Scientist: The target is a DUF2635 domain-containing protein from Desulfovibrionales: MAQNTLYLKPAKGRVVRDPRDGKALPEHGKPVLATSYWTRRLRDGDVEKTTAQAVKKAEDALAKIAKEE

The starting binder is a nanobody, numbered sequentially along its chain: QVQLVESGGGSVQAGGSLRLSCAASGKTESLYAMGWFRQAPGKEREGVAALRTFTGSTYYADSVKGRFTVSLDNAKNTVYLQMNSLKPEDTALYYCAASILYSLGLLRTKNYDYWGQGTQVTVSA

A model of the two together, with the target as the first chain:
């Protein structure tokens, strides 16, 4: 796995899209590569740092719901 | 591009064990998930087990919980499926899959971008 990973979530009230897939960054956050795009989003206040642990916890909780679909 | 090569399939008697391997190559640092799916004759392809490559979280179909274990060796870019206490119902063509897109439903075929050619598992009574 890449060593240059950030865990980012949108700042409150923002919708920030990942240029790789065109989809909005999930509110609980996800890992992204630390590219100039994401570094700029951090600097501009569009996204906030979170942690691998917080993302994992949210993903695990939501996966139980996603299975029922 | 990502390429997936499965191995480890075969024939075993009920109660036996098999370990499947899926070696990933190409742009593997971009993968969000890797998983195992299976398709028995006359049935739809179904999710068996999956993991999130960044966080290590694992997910299992109810029919295999407690019997199958998915794991990842990051150094070898290889995902494994340890299958214990095999039953005739586990007989199927098993596929490795990988996703470069973030999603929440990891046992859903539609969320995977790359697929291997499959490896046959046959469990006799």
């Amino acid at each position: 796995m890449a060593q240059n990973t950030l865990y980012l979530k949108p700042a409150k009230g923002r919708v920030v899209r990942d240029p790789r897939d065109g989809k909005a960054l999930p509110e609980h956050g996800k890992p992204v590569l630390a590219t100039s795009y994401w570094t700029r989003r951090l600097r501009d206040g569009d996204v906030e740092k979170t942690t691998a642990q917080a993302v994992k916890k949210a993903e695990d909780a939501l996966a139980k719901i996603a299975k029922e679909e | 591009q990502v390429q997936l090569v499965e191995s480890g399939g075969g024939s075993v008697q009920a109660g036996g064990s098999l370990r499947l391997s899926c070696a990933a190559s190409g742009k593997t640092e971009s993968l969000y998930a890797m998983g195992w799916f299976r398709q028995a004759p006359g049935k739809e392809r179904e999710g068996v087990a999956a993991l999130r490559t960044f966080t290590g979280s694992t997910y299992y179909a109810d029919s295999v919980k407690g019997r199958f274990t998915v794991s990842l060796d990051n150094a070898k870019n290889t995902v494994y499926l340890q299958m214990n206490s095999l039953k005739p119902e586990d007989t199927a063509l098993y596929y490795c899959a990988a996703s470069i897109l973030y999603s929440l439903g990891l046992l859903r075929t539609k969320n995977y971008d790359y697929w291997g050619q499959g490896t046959q598992v046959t469990v006799s009574a």

How does it sit?

Colleague: All the complexes here are models, and every binding outcome is a prediction drawn from them. In CDR1, binder Y32 rests against target K30 and P31. In CDR2, F54 covers target T5 and P31, while R52, T55, S57 and Y59 face the helix carrying target K56, E59, D60 and A63. In CDR3, L101 lies against target D21, L104 meets L62, and Y102 bridges the target's P26–K30 stretch and E59.

Scientist: Could L107→W in CDR3 give the binder a tighter hold?

Colleague: No, the predicted hold stays similar. Leucine has no lasting contact there. Tryptophan reaches target K67, which also forms a salt bridge with binder D62, and binder F54 gains a backbone hydrogen bond to target Y7. These additions bring no evident benefit, so the starting design remains the parent, the one we build on.

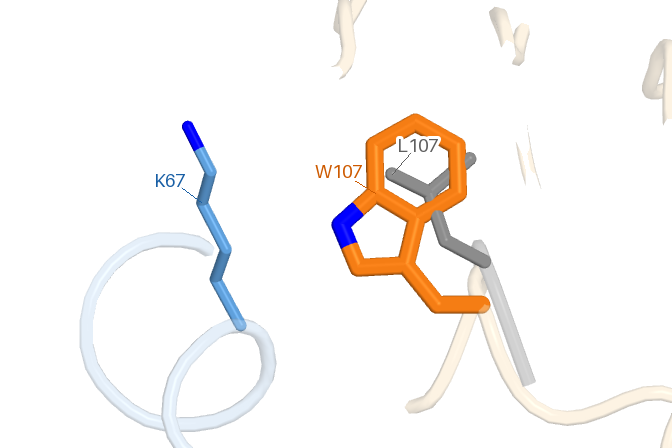
L107→W near target K67, with the old side chain gray, the new one orange and target residues blue. Here and below, any dashes link polar atoms that lie close in one sampled model; the text goes by what most predictions agree on, which may be fewer bonds.

Scientist: I'm thinking about R52→K in CDR2. Worth it?

Colleague: Probably not; binding is predicted to fall. Arginine lies against target E59 and forms a salt bridge with it. Lysine keeps the charge, yet the binder finds no reliable placement. Arginine's reach and broad, flat tip may matter, so it stays.

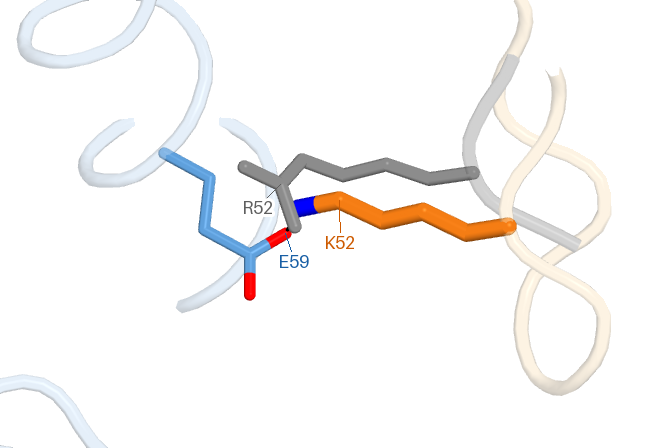
R52→K beside target E59.

Scientist: Verdict on Y32→L in CDR1?

Colleague: Strongly detrimental in the prediction. Tyrosine nestles against target K30 and P31 and hydrogen-bonds to the P31 backbone. Leucine has neither ring nor hydroxyl, and the model no longer settles on a binding position. We keep tyrosine.

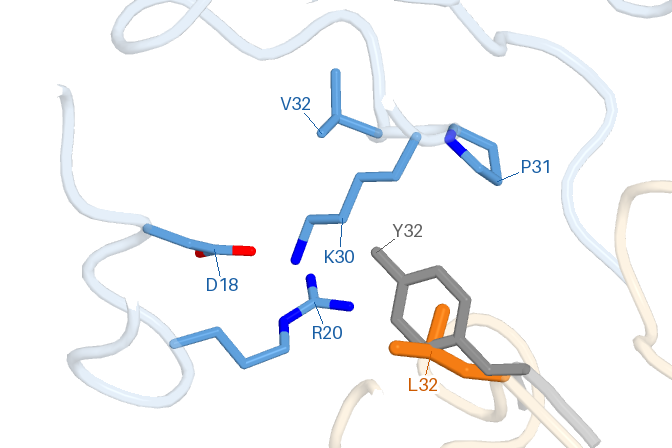
Y32→L among target D18, R20, K30 and P31.

Scientist: Before I put Y32→W on the order sheet, does it hurt binding?

Colleague: Yes, predicted binding suffers badly, and the placement is again uncertain. Tryptophan is aromatic but bulkier, with its hydrogen-bond donor elsewhere. I infer that the spot by target P31 needs tyrosine's particular geometry. The parent stands.

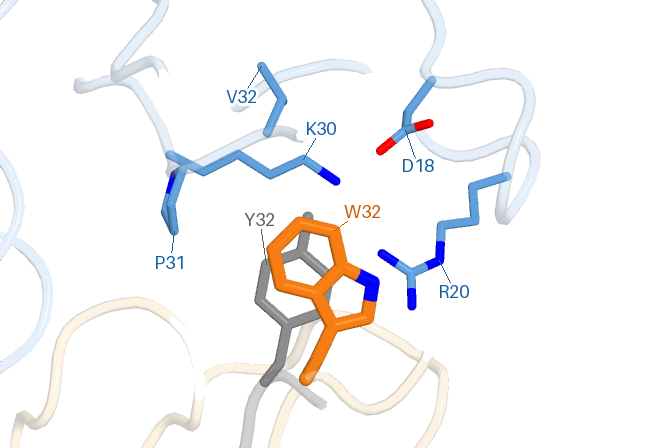
Y32→W among target D18, R20, K30 and P31.

Scientist: How would you characterise the impact of S103→N with R108→N, both in CDR3?

Colleague: The modelled bound state is stabilised, making this the new parent. Serine has no steady partner, whereas N103 hydrogen-bonds to target K23. R108 only grazes target E69, and N108 makes no lasting contact. Elsewhere, binder S57 shifts a hydrogen bond from target K56 to E59. The bond to K23 is a plausible contributor, but neither swap is tested alone.

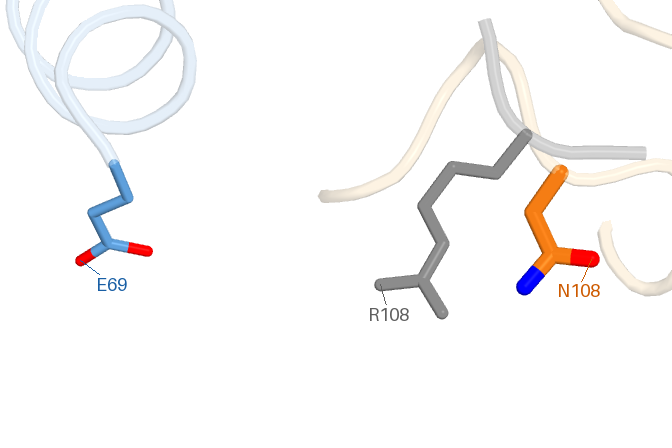
R108→N near target E69.

Scientist: Could L104→T in CDR3 tighten the hold?

Colleague: No, it's expected to stay about the same. In this parent, leucine merely brushes target H28, and threonine just skims E69. With so little contact, the smaller, more polar side chain probably has little to lose or gain. Leucine stays.

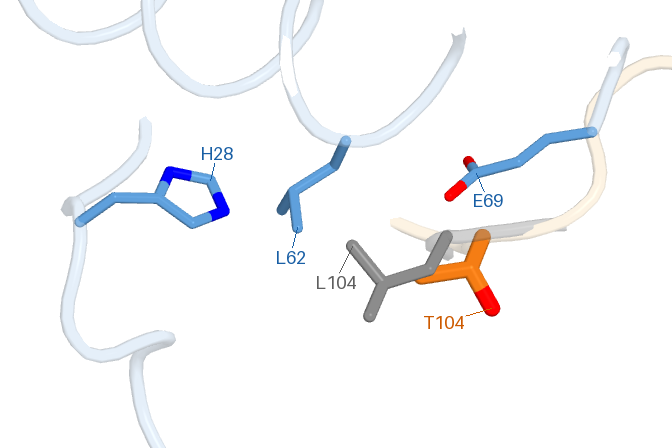
L104→T near target H28, L62 and E69.

Scientist: Is F54→V in CDR2, together with Y102→F in CDR3, worth it?

Colleague: Probably not; a steep fall in binding is predicted. F54 covers target A2, T5 and P31. Y102 lies against target P26, K30 and P31 and hydrogen-bonds to H28 and E59. Removing one residue's ring and the other's hydroxyl leaves no dependable pose. Either loss could be responsible, and neither swap is kept.

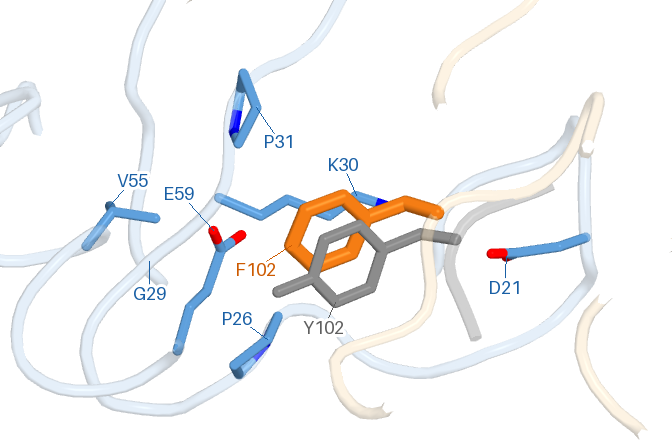
Y102→F among target P26, K30, P31 and E59.

Scientist: Verdict on G105→R in CDR3?

Colleague: Predicted to be beneficial, and it joins the parent. Glycine has no stable contact, but arginine reaches target E69, and binder L107 now touches that residue too. A long, positive side chain plausibly suits the target's acidic tail, although no salt bridge appears.

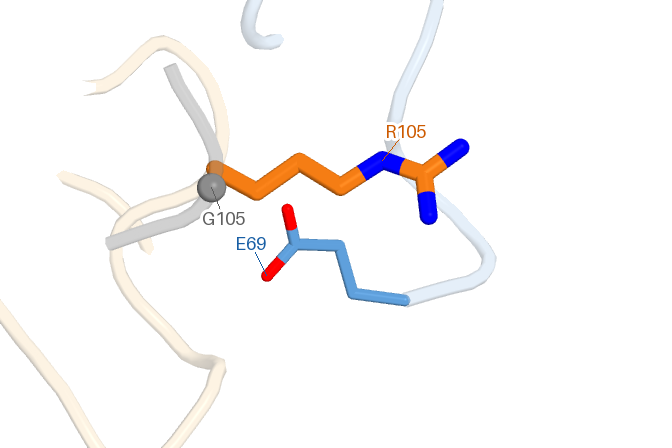
G105→R beside target E69.

Scientist: Would T55→I in CDR2 hurt binding?

Colleague: Yes, binding is expected to suffer, so threonine stays. It touches target K56 and E59 and hydrogen-bonds to E59. Isoleucine presses against target Y7, V55 and K56 but cannot make that bond. Binder S57 and Y59 also lose their hydrogen bonds to the helix. New contacts, including some elsewhere, apparently don't compensate.

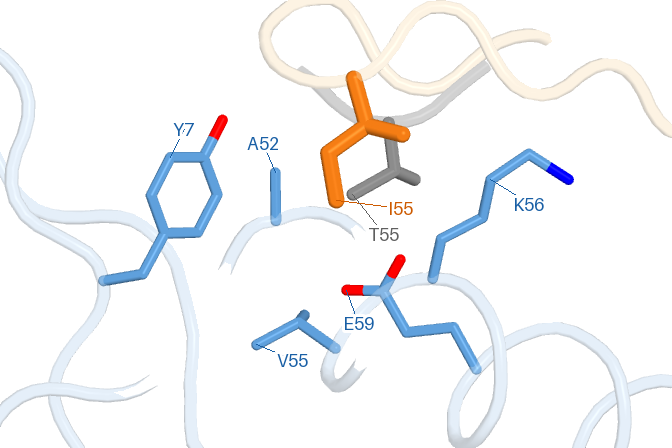
T55→I among target Y7, V55, K56 and E59.

Scientist: What do F54→D and Y102→G together do to the bound state?

Colleague: They greatly destabilise it in the prediction, leaving no credible placement, and both are dropped. Aspartate puts a charge where phenylalanine covers target T5 and P31. Glycine removes the whole side chain linking target P26, K30, H28 and E59. Both changes look costly, but their shares can't be separated.

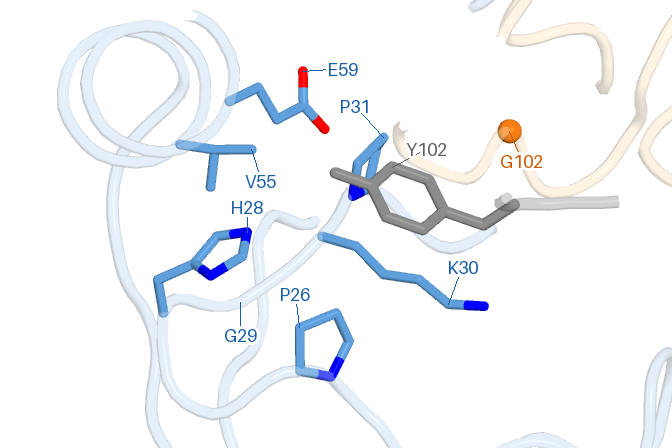
Y102→G among target P26, H28, K30, P31 and E59.

Scientist: Could L101→S in CDR3 give a tighter hold?

Colleague: Yes, a tighter hold is predicted, and serine enters the parent. Leucine only leans on target D21. Serine hydrogen-bonds to it and touches K23, while binder Y32 and D62 pick up contacts with target K30 and K67, respectively. A small hydroxyl seems better suited to this charged loop than a hydrocarbon.

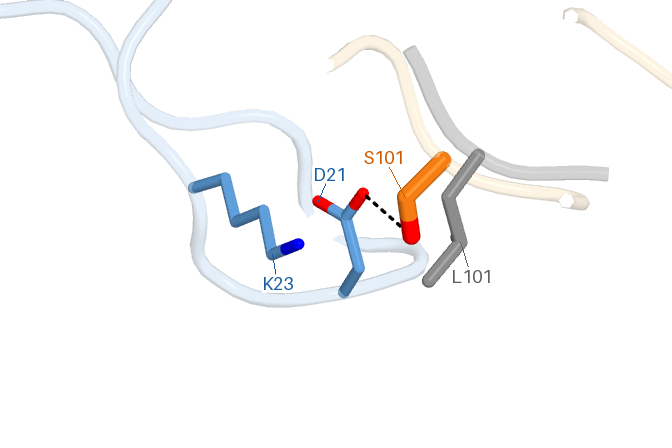
L101→S beside target D21 and K23.

Scientist: And T55→N in CDR2, is that worthwhile?

Colleague: Not for binding; little change is expected, and the parent stands. Asparagine gives up threonine's snug contact with target K56 and E59 but preserves the hydrogen bond to E59. Binder S57 and Y59 lose their helix bonds, as with isoleucine, while Y32 gains one to target K30. That comparison suggests position 55's own bond to E59 matters.

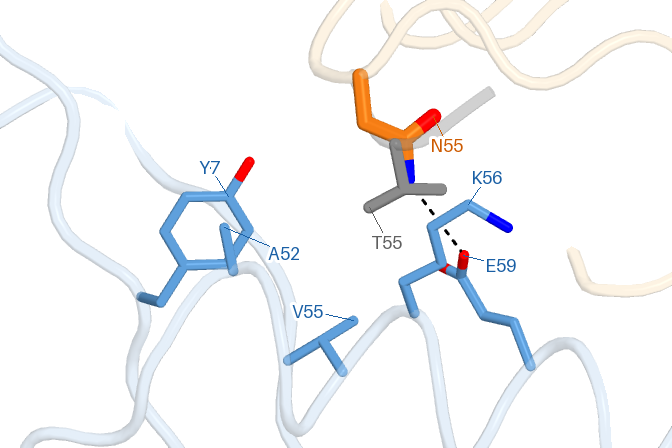
T55→N near target K56 and E59.

Scientist: Your verdict on Y32→H in CDR1?

Colleague: Detrimental, by prediction. Histidine still meets target P31 but loses tyrosine's contact with K30 and its hydrogen bond to the P31 backbone. The smaller ring probably can't span the same distance, so tyrosine remains.

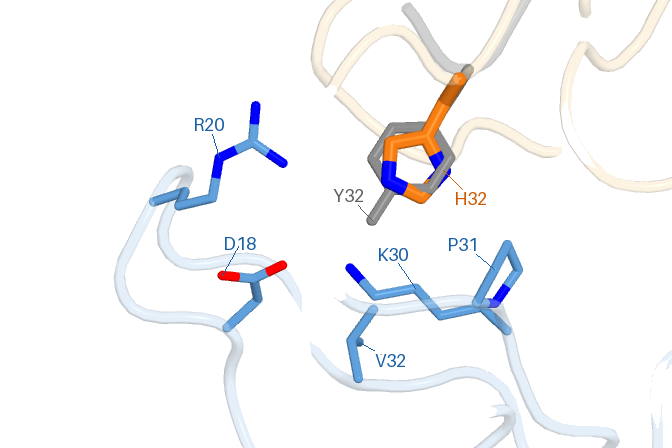
Y32→H among target R20, K30 and P31.

Scientist: Before I order Y59→L in CDR2, does it harm binding?

Colleague: No, it's essentially neutral in the model. Tyrosine touches target A63 and E68 and hydrogen-bonds to the backbone of target E59. Leucine retains only the A63 contact, suggesting the ring and its bond are dispensable. With no gain, the swap isn't kept.

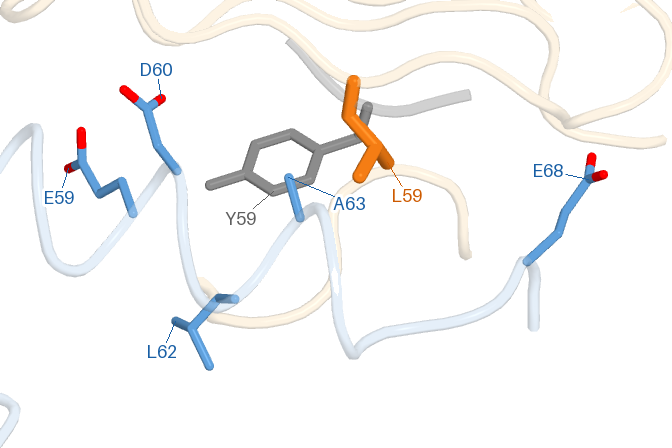
Y59→L near target E59, A63 and E68.

Scientist: How would you characterise Y32→F in CDR1 combined with F54→Y in CDR2?

Colleague: The predicted bound state is destabilised, so the parent is unchanged. F32 touches target R20 and P31 but loses K30 and the hydrogen bond to P31. Y54 keeps target T5 and P31, adding M1 and a backbone bond to Y7. The missing hydroxyl at binder position 32 fits the earlier pattern, though this pair can't isolate it.

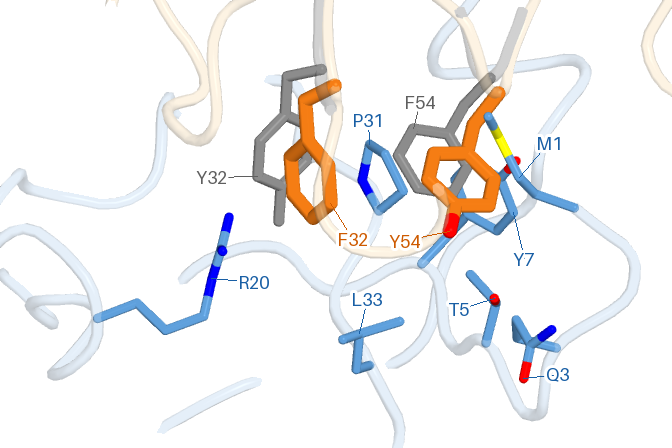
F54→Y and Y32→F near target M1, T5, Y7, R20 and P31.

Scientist: Could Y59→K in CDR2 strengthen the hold?

Colleague: Yes, the modelled hold is tighter, and this becomes the parent. Lysine gives up tyrosine's contacts with target E59 and E68, but still lies against A63 and now hydrogen-bonds to its backbone. Binder L104 also gains contact with target L62. Since leucine at 59 is neutral, lysine's amino group may make the difference, perhaps helped by the acidic surroundings.

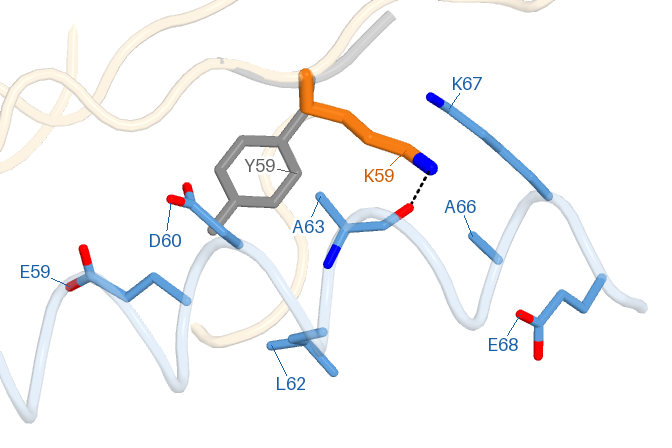
Y59→K near target E59, D60, A63 and E68.

Scientist: I'm considering F54→L in CDR2 with S101→Q in CDR3. Worth it?

Colleague: Probably not; predicted binding drops sharply, and we keep neither. Leucine touches target P31, as phenylalanine does. Glutamine rests against target D21 without serine's hydrogen bond or its contact with K23. That is the visible loss, but losing the ring at binder position 54 may also count.

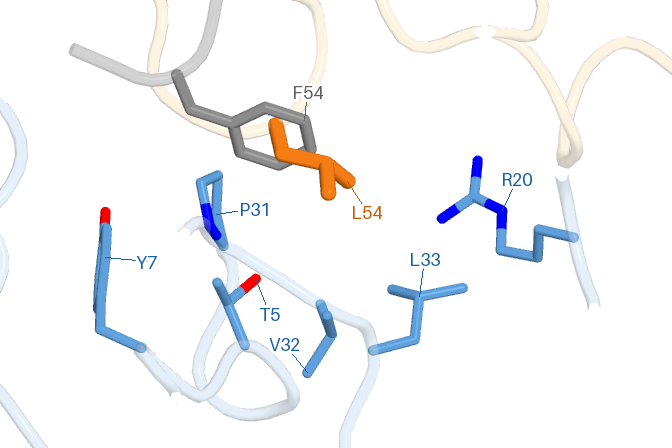
F54→L among target T5, Y7, P31 and L33.

Scientist: Verdict on T28→V in CDR1 plus R52→K in CDR2?

Colleague: Predicted to be highly detrimental, so both are set aside. Threonine's faint contact with target M1 disappears. Lysine retains the salt bridge to target E59 but not arginine's close fit, the binder shifts, and its T55 loses target K56 and E59. R52→K is unfavorable alone in an earlier parent, so I suspect it, without clearing valine.

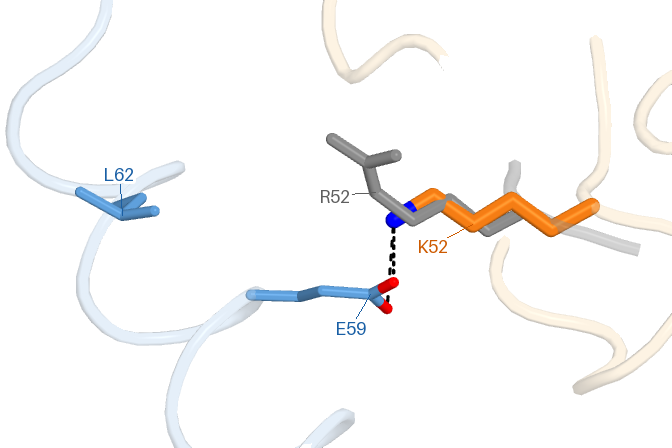
R52→K near target E59 and L62.

Scientist: Does T55→D in CDR2 hurt binding?

Colleague: Yes, severely, according to the prediction. Threonine's contacts with target K56 and E59 vanish, and aspartate finds no steady partner. The binder moves, and its S57 loses the hydrogen bonds to target E59 and D60. Repulsion from those acidic residues is a likely reason. Threonine stays.

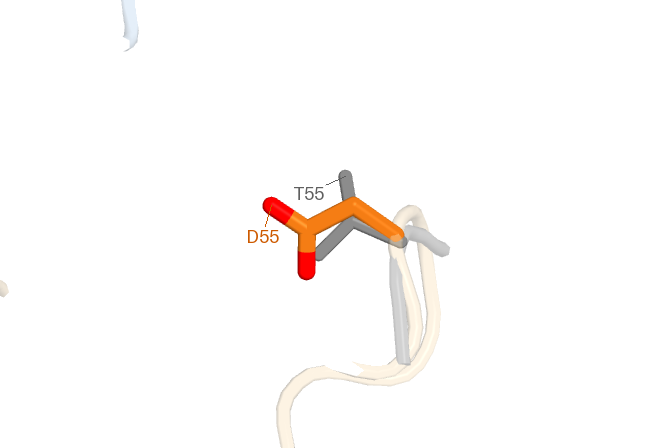
T55→D, with the old binder laid onto the new pose and no target residue close enough to draw.

Scientist: Which design comes out best overall?

Colleague: The one carrying Y59→K, L101→S, S103→N, G105→R and R108→N. It is predicted to bind far better than the start, with a confidently modelled interface: QVQLVESGGGSVQAGGSLRLSCAASGKTESLYAMGWFRQAPGKEREGVAALRTFTGSTKYADSVKGRFTVSLDNAKNTVYLQMNSLKPEDTALYYCAASISYNLRLLNTKNYDYWGQGTQVTVSA

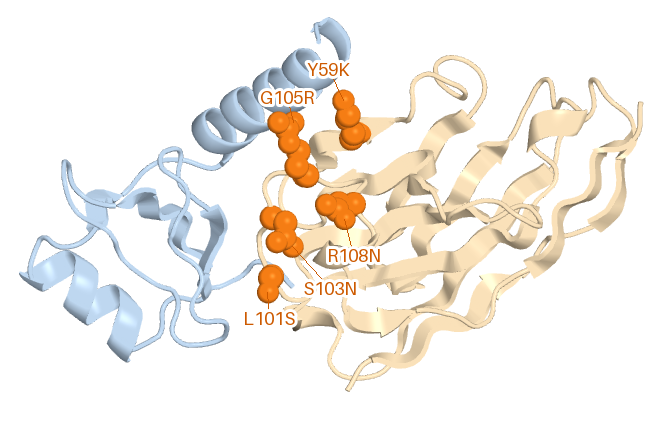
The whole final complex, with the target pale blue, the binder pale orange and side chains that differ from the start as orange spheres.

Scientist: So what does this target want from a binder?

Colleague: Around target P31, the predictions favor tyrosine at binder position 32, supplying a ring and a backbone-binding hydroxyl. They also favor keeping F54 and Y102, though those change only in paired swaps.

Along the target helix, they favor arginine at binder 52, a neutral hydrogen-bond donor such as threonine or asparagine at 55, and lysine at 59. The first two positions join binder S57 and Y102 in engaging target E59.

At target D21 and K23, they favor small polar partners: binder S101 and, less certainly, N103. Arginine at binder 105 is favored too, though its contact with target E69 doesn't persist in the final model.

They argue against replacing binder Y32, exchanging R52 for lysine, or putting an acidic or purely hydrophobic side chain at 55. Extra contact alone, as with binder W107, is no assurance of better predicted binding.